# Designing a minibinder against a bacterial archease domain protein

The target was a bacterial archease domain-containing protein, or possibly one domain of it.

Target sequence: MRTLLPARHTFFDHTGDFGVDIRGDDLDEAVAEVPRAFLDLLTGDADCVAEREERALEVEGVDLLDALVALGNELLFWFEVEGFLVARFEPDEVEPGWIAGQAFGEPFDPERHPIARPLKAVTHHAAACEQDSEGVSVRLIFDL

Starting 68-residue minibinder: SDRELLREAFDENNALLREIKEAFAGDPETRERLIRRYDEFYALAPELTPEEALDFVEELREEFERNQ

The site comprised an acid-rich helical stretch from D66 to E82, nearby E60 and V62, a strand and loop from K120 to H125, and D143. Every structure and outcome here reflects a model's prediction of the interface, with nothing measured in a lab.

Each mutant was made from and compared with the reference, the best design up to that point. Below, residues numbered 60 or higher belong to the target and the rest to the binder.

## The face around target N73

The first mutant was F10H/Y42H, one substitution in each of binder helices 1 and 2. The starting design had no reliable placement, so neither old residue had assignable contacts. Computed binding went up sharply, and this became the reference. H10 lay against target N73 and F77 and hydrogen-bonded to E74, while H42 touched N73 and A121. Smaller, more polar rings may suit the surroundings of N73, though the pair left the credit undivided.

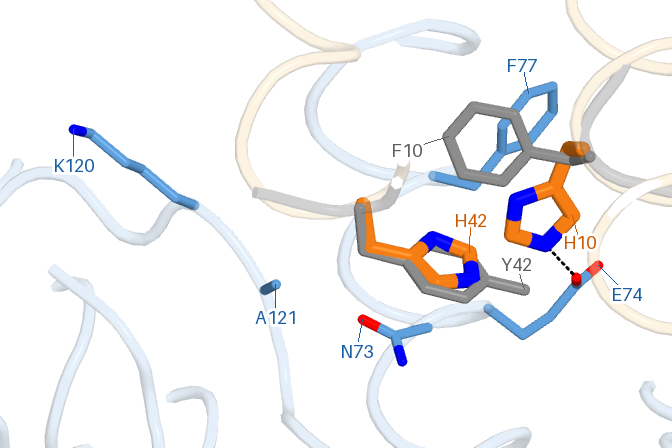
F10H/Y42H near target N73, E74, F77 and A121, with old side chains gray, new ones orange and target residues blue. These views use one predicted model apiece and draw its polar contacts as dashes; a bond that most other predictions lack is treated as absent in the text.

H10M/H42S replaced both histidines flanking target N73. By the model, the mutant was far less likely to bind. It had no dependable pose, perhaps because methionine cannot donate the hydrogen bond to E74 and serine fills less space than a ring.

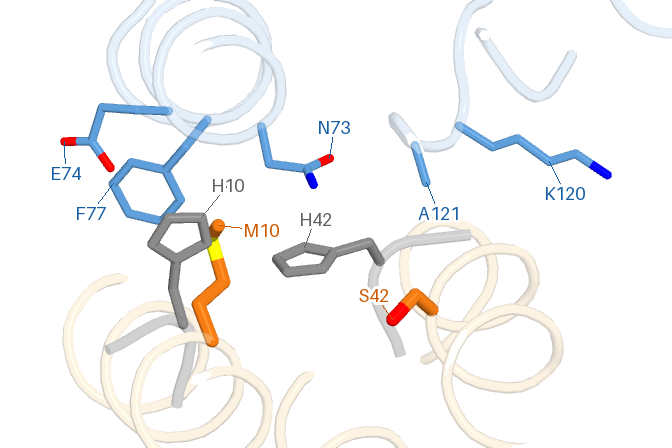
H10M/H42S near target N73, E74, F77 and A121.

## The acidic patches and the H124 loop

R3Y/D39L changed R3, which touched target V81, and D39, which sat against T123 and H124 and hydrogen-bonded to the backbone of H124 and H125. The pair was predicted to weaken binding greatly, leaving no reliable placement. Leucine's inability to accept those bonds was a plausible cause, although R3Y was not tested separately.

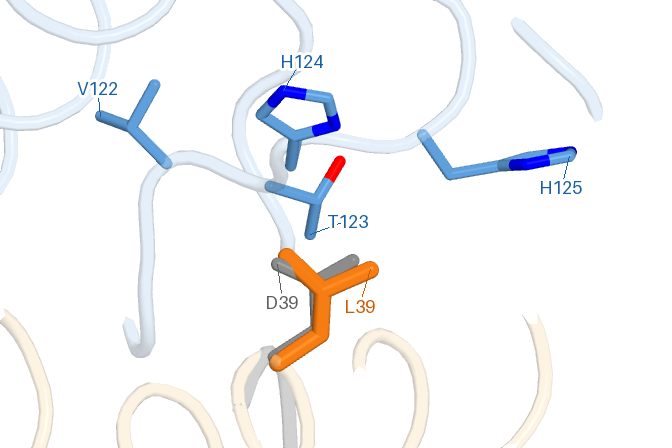
D39L overlaid on the reference pose, near target T123, H124 and H125.

R7I replaced a helix 1 arginine that formed salt bridges with target E74 and E82 and leaned on F77. Computed binding went down steeply, and the pose became uncertain. Isoleucine probably lacked both the charge and the reach to engage the two glutamates.

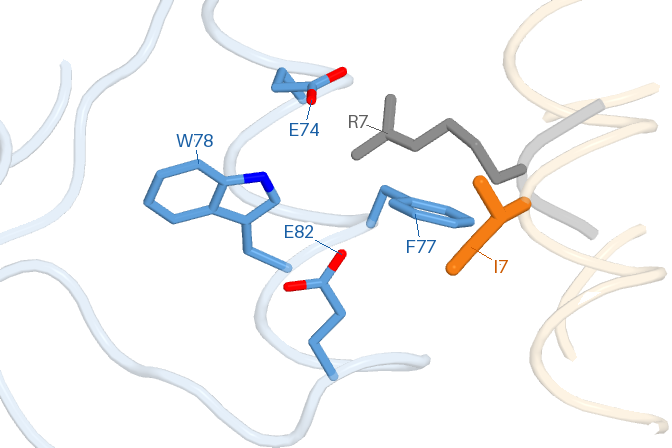
R7I beside target E74, F77 and E82.

Further along helix 1 came R18K/K21Y. R18 had touched target E60, G61 and V62, while K21 touched V62, salt-bridged D66 and hydrogen-bonded to H124. The model judged this mutant less likely to bind. K18 gained a salt bridge to E60, but Y21 kept only V62, and binder D39 traded its H125 backbone bond for another bond to H124. Losing the charge beside D66 may have outweighed the gain.

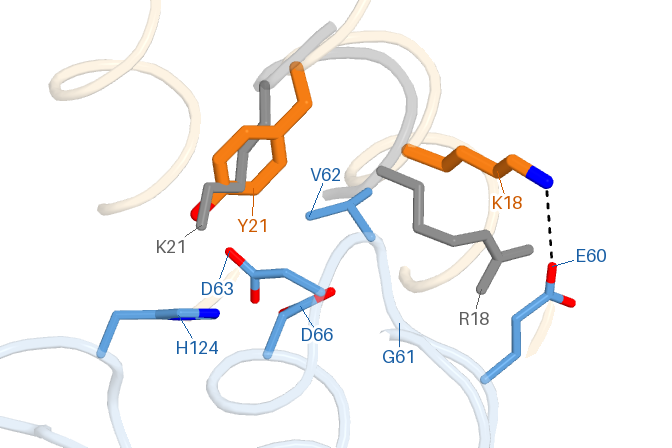
R18K/K21Y near target E60, V62, D66 and H124.

L6R/H10F changed L6, which rested on target F77 and V81, and the histidine bonded to E74. Computed binding stayed about level, and the reference was kept. R6 touched only V81, and F10 retained N73 and F77 without the hydrogen bond. Among other shifts, binder R7 lost its bridge to E82. This hinted that Y42H drove the initial gain, unless L6R masked a cost here.

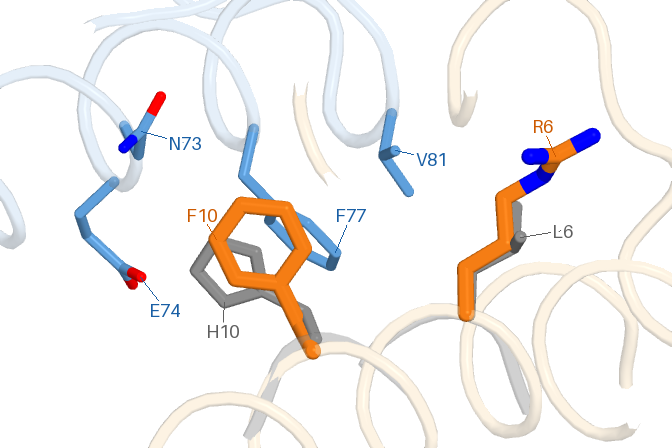
L6R/H10F beside target N73, E74, F77 and V81.

R7F/I35L altered the arginine bridging target E74 and E82 and a helix 2 isoleucine touching H124. Binding was predicted to weaken severely, with no trustworthy pose. As with R7I, the missing charge was a likely cause, though I35L may have contributed.

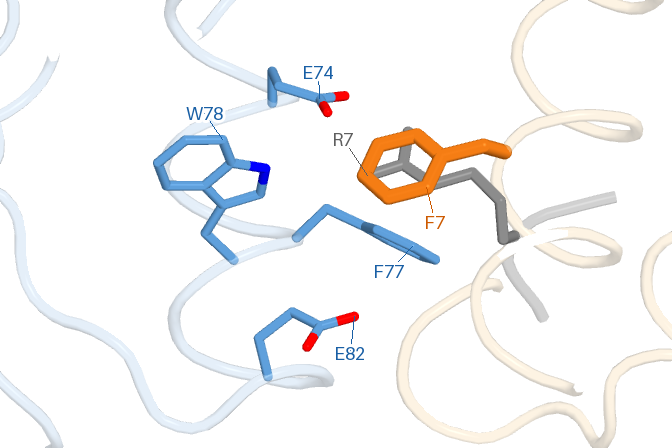
R7F near target E74, F77 and E82.

D39S shortened the aspartate that held the backbone of target H124 and H125. Computed binding fell a long way, and the model could not settle on a placement. Serine is polar but was probably too short, and too weak an acceptor, to replace a carboxylate.

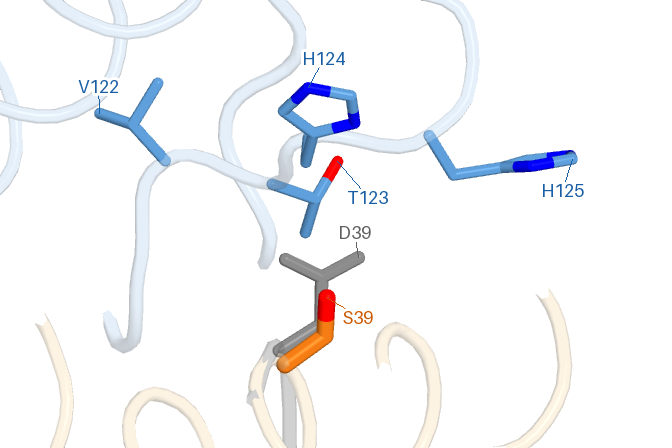
D39S overlaid on the reference pose, beside target T123, H124 and H125.

## Around target T123 and D143

A43R lengthened a helix 2 alanine that only grazed target K120, A121 and D143. The substitution was predicted to strengthen binding and was carried forward. R43 lay along T123 and formed a salt bridge with D143, apparently reaching a charge that alanine left unused. Elsewhere, binder L17 gained contact with D66 and K21 bridged to D63, while R7 lost E82 and L6 lost F77.

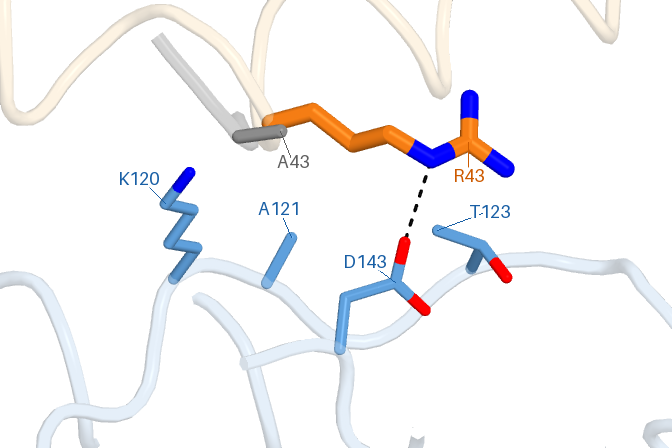
A43R near target K120, T123 and D143.

D39T replaced the aspartate now hydrogen-bonded to both the backbone and side chain of target H124. This mutant was much less likely to bind, by the model, and lacked a clear pose. Like serine, threonine offered only a hydroxyl where the loop seemed to need a carboxylate.

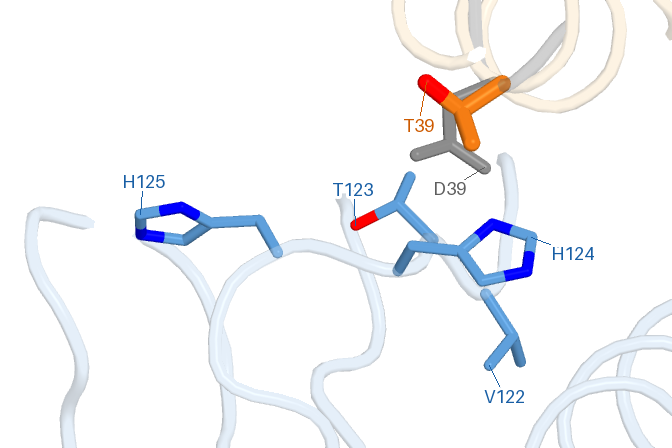
D39T overlaid on the reference pose, near target T123, H124 and H125.

## The flanks at target V81, D66 and H124

L6T/I35T put threonines in place of hydrophobic residues touching target V81 and H124, respectively. Computed binding went down. T6 touched F77 instead, T35 stayed on H124, and binder K21 lost its bridge to D63. The smaller, more polar side chains may have covered these surfaces less well.

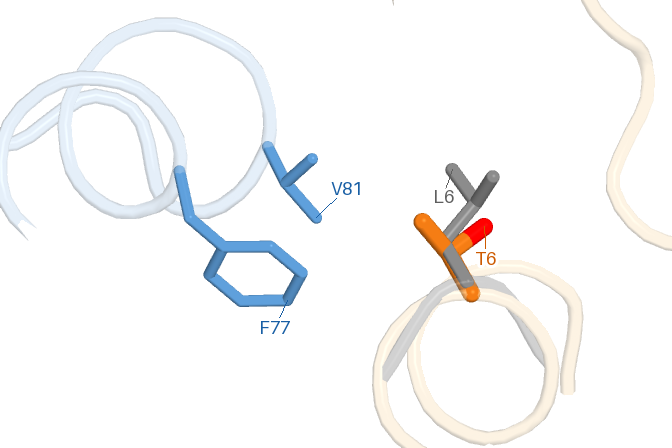
L6T beside target F77 and V81.

L6R/K21R changed the leucine on target V81 and the lysine that touched V62 and bridged D63 and D66. The model found it more likely to bind, making it the reference. R6 spanned F77 and V81, and R21 kept V62 and the D66 bridge. Binder R7 regained E82, and binder E47 paired with K120. Those added salt bridges may have helped, but neither substitution was isolated.

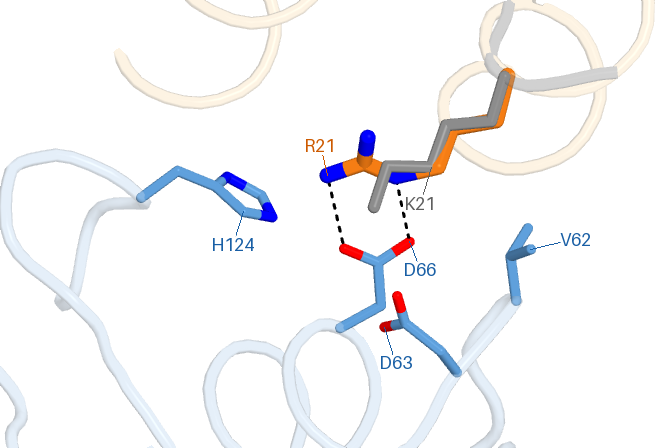
K21R near target V62, D63 and D66.

R6D/Y38H replaced that arginine on F77 and V81, along with a helix 2 tyrosine resting against target H124. Computed binding dropped heavily, and no reliable pose remained. A short, negative aspartate might sit poorly on this hydrophobic patch near E82, but either substitution could have been responsible.

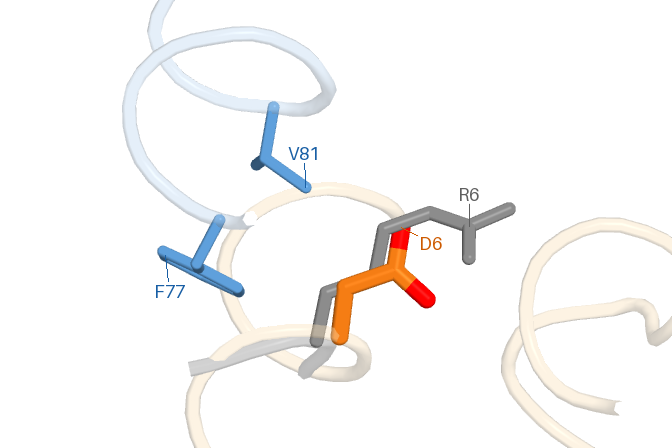
R6D beside target F77 and V81.

Y38H was then made alone, changing just the tyrosine against target H124. It too was predicted to weaken binding greatly. A pose survived, but H38 scarcely reached H124, and binder L17 and E47 lost their contacts with D66 and K120. Tyrosine's larger ring probably helped seat the binder, and the previous loss could not be pinned on R6D.

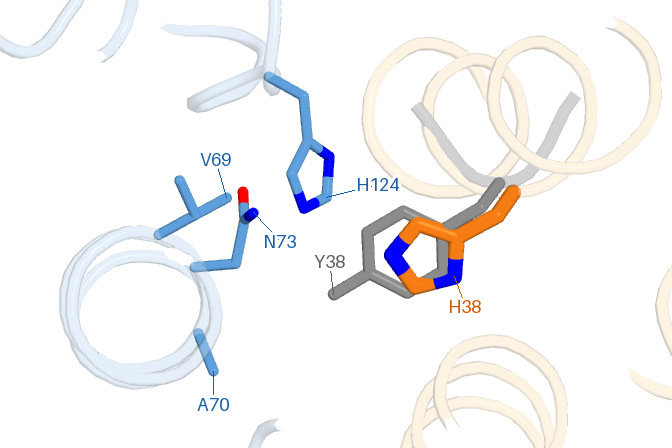
Y38H near target V69, A70, N73 and H124.

In helix 2, R31Q/I35V changed an arginine with no lasting target contact and the isoleucine on H124. Computed binding went up, and both substitutions entered the reference. Q31 also made no steady contact, V35 still touched H124, and binder R21 lost its packing against D66 while keeping the salt bridge. These contacts did not explain the gain.

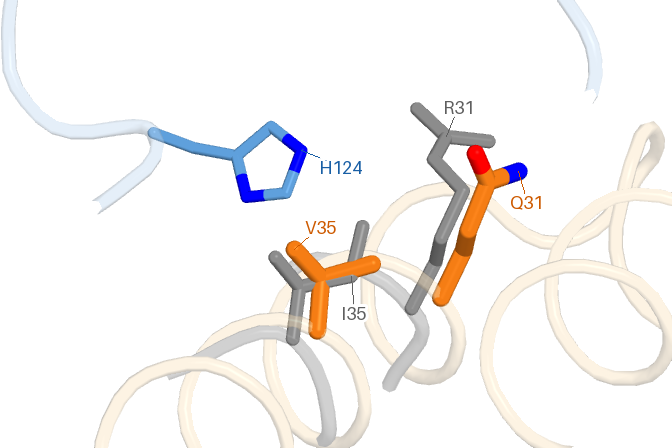
R31Q/I35V shown with target H124.

R3K swapped the arginine touching target V81 for another positive residue. It was predicted to strengthen binding and was kept. K3 touched the same valine, so the contacts offered no clear reason.

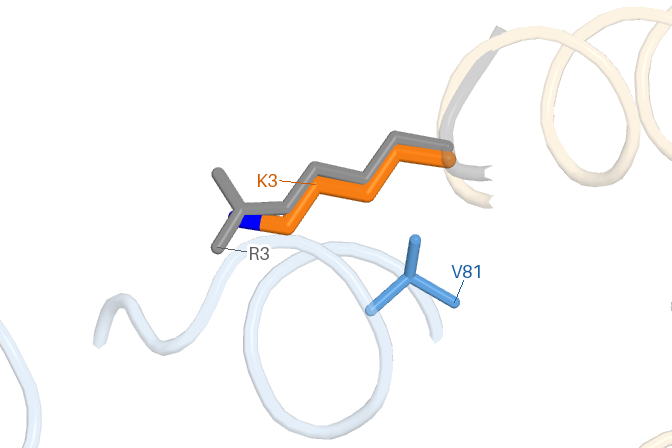
R3K beside target V81.

## The central polar contacts and target E60

H10M/D39H replaced the binder's hydrogen-bonding partners for target E74 and H124. By the model, binding became far less likely, and the placement was unresolved. Every mutant lacking D39 had lost its pose, which pointed to the aspartate, although H10M was never tested alone.

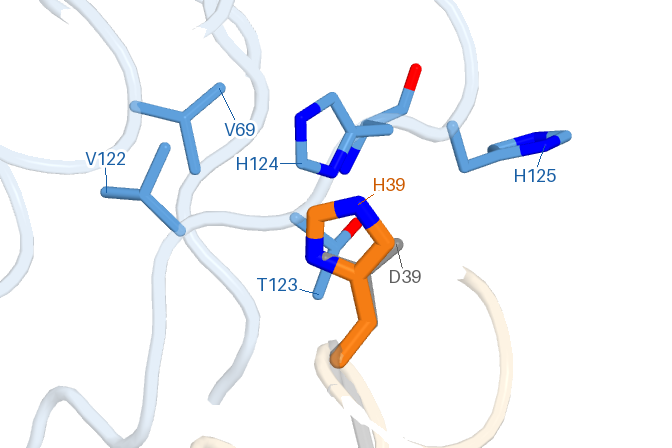
D39H overlaid on the reference pose, near target V69, T123 and H124.

R18M/H42R changed R18, which by now salt-bridged target E60 and touched V62, and H42, which rested on N73. Computed binding went down sharply. M18 touched E60, G61 and V62 without a salt bridge, and R42 still met N73, but binder L17 lost D66 and R43 lost T123. The missing charge at position 18, a poor fit for the long arginine at 42, or both could have been responsible.

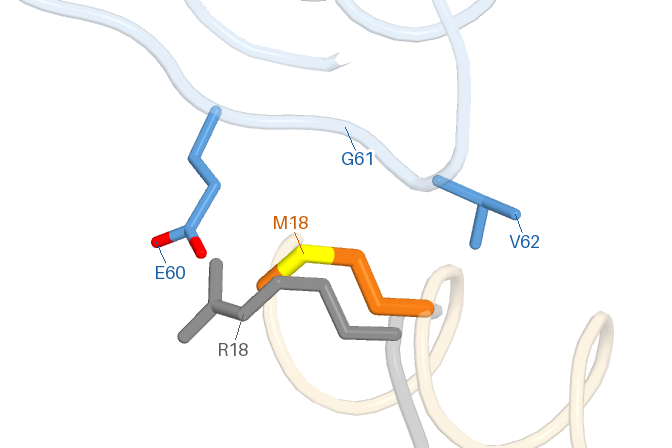
R18M near target E60, G61 and V62.

## The whole interface

The best design was the reference established by R3K, carrying R3K/L6R/F10H/K21R/R31Q/I35V/Y42H/A43R. It had a confidently predicted interface and, by the model, was far more likely to bind than the start.

Final sequence: SDKELRREAHDENNALLREIREAFAGDPETQERLVRRYDEFHRLAPELTPEEALDFVEELREEFERNQ

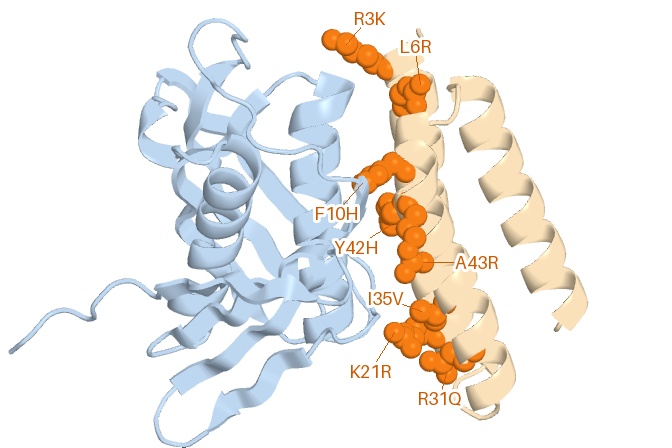
The final complex, with the target pale blue, the binder pale orange and side chains that differ from the start as orange spheres.

Along helix 1, the predictions favored long, positive side chains: R7 between target E74 and E82, R18 at E60, R21 at D66, and K3 and R6 over the V81 patch. Of these, R7 had the clearest evidence for needing its charge. Position 10 accepted a histidine or phenylalanine ring against N73 and F77.

Along helix 2, they favored aspartate at 39 to hydrogen-bond the target's H124 loop, with tyrosine at 38 and a small hydrophobic residue at 35 against H124 itself. Histidine at 42 suited N73, arginine at 43 reached D143, and E47 paired with K120.

The substitutions to avoid, by the model, were any of those tried at D39, a hydrophobic residue at 7, and histidine at 38. Removing the charge at 18 or 21, or replacing H42, was also disfavored, though only in double mutants.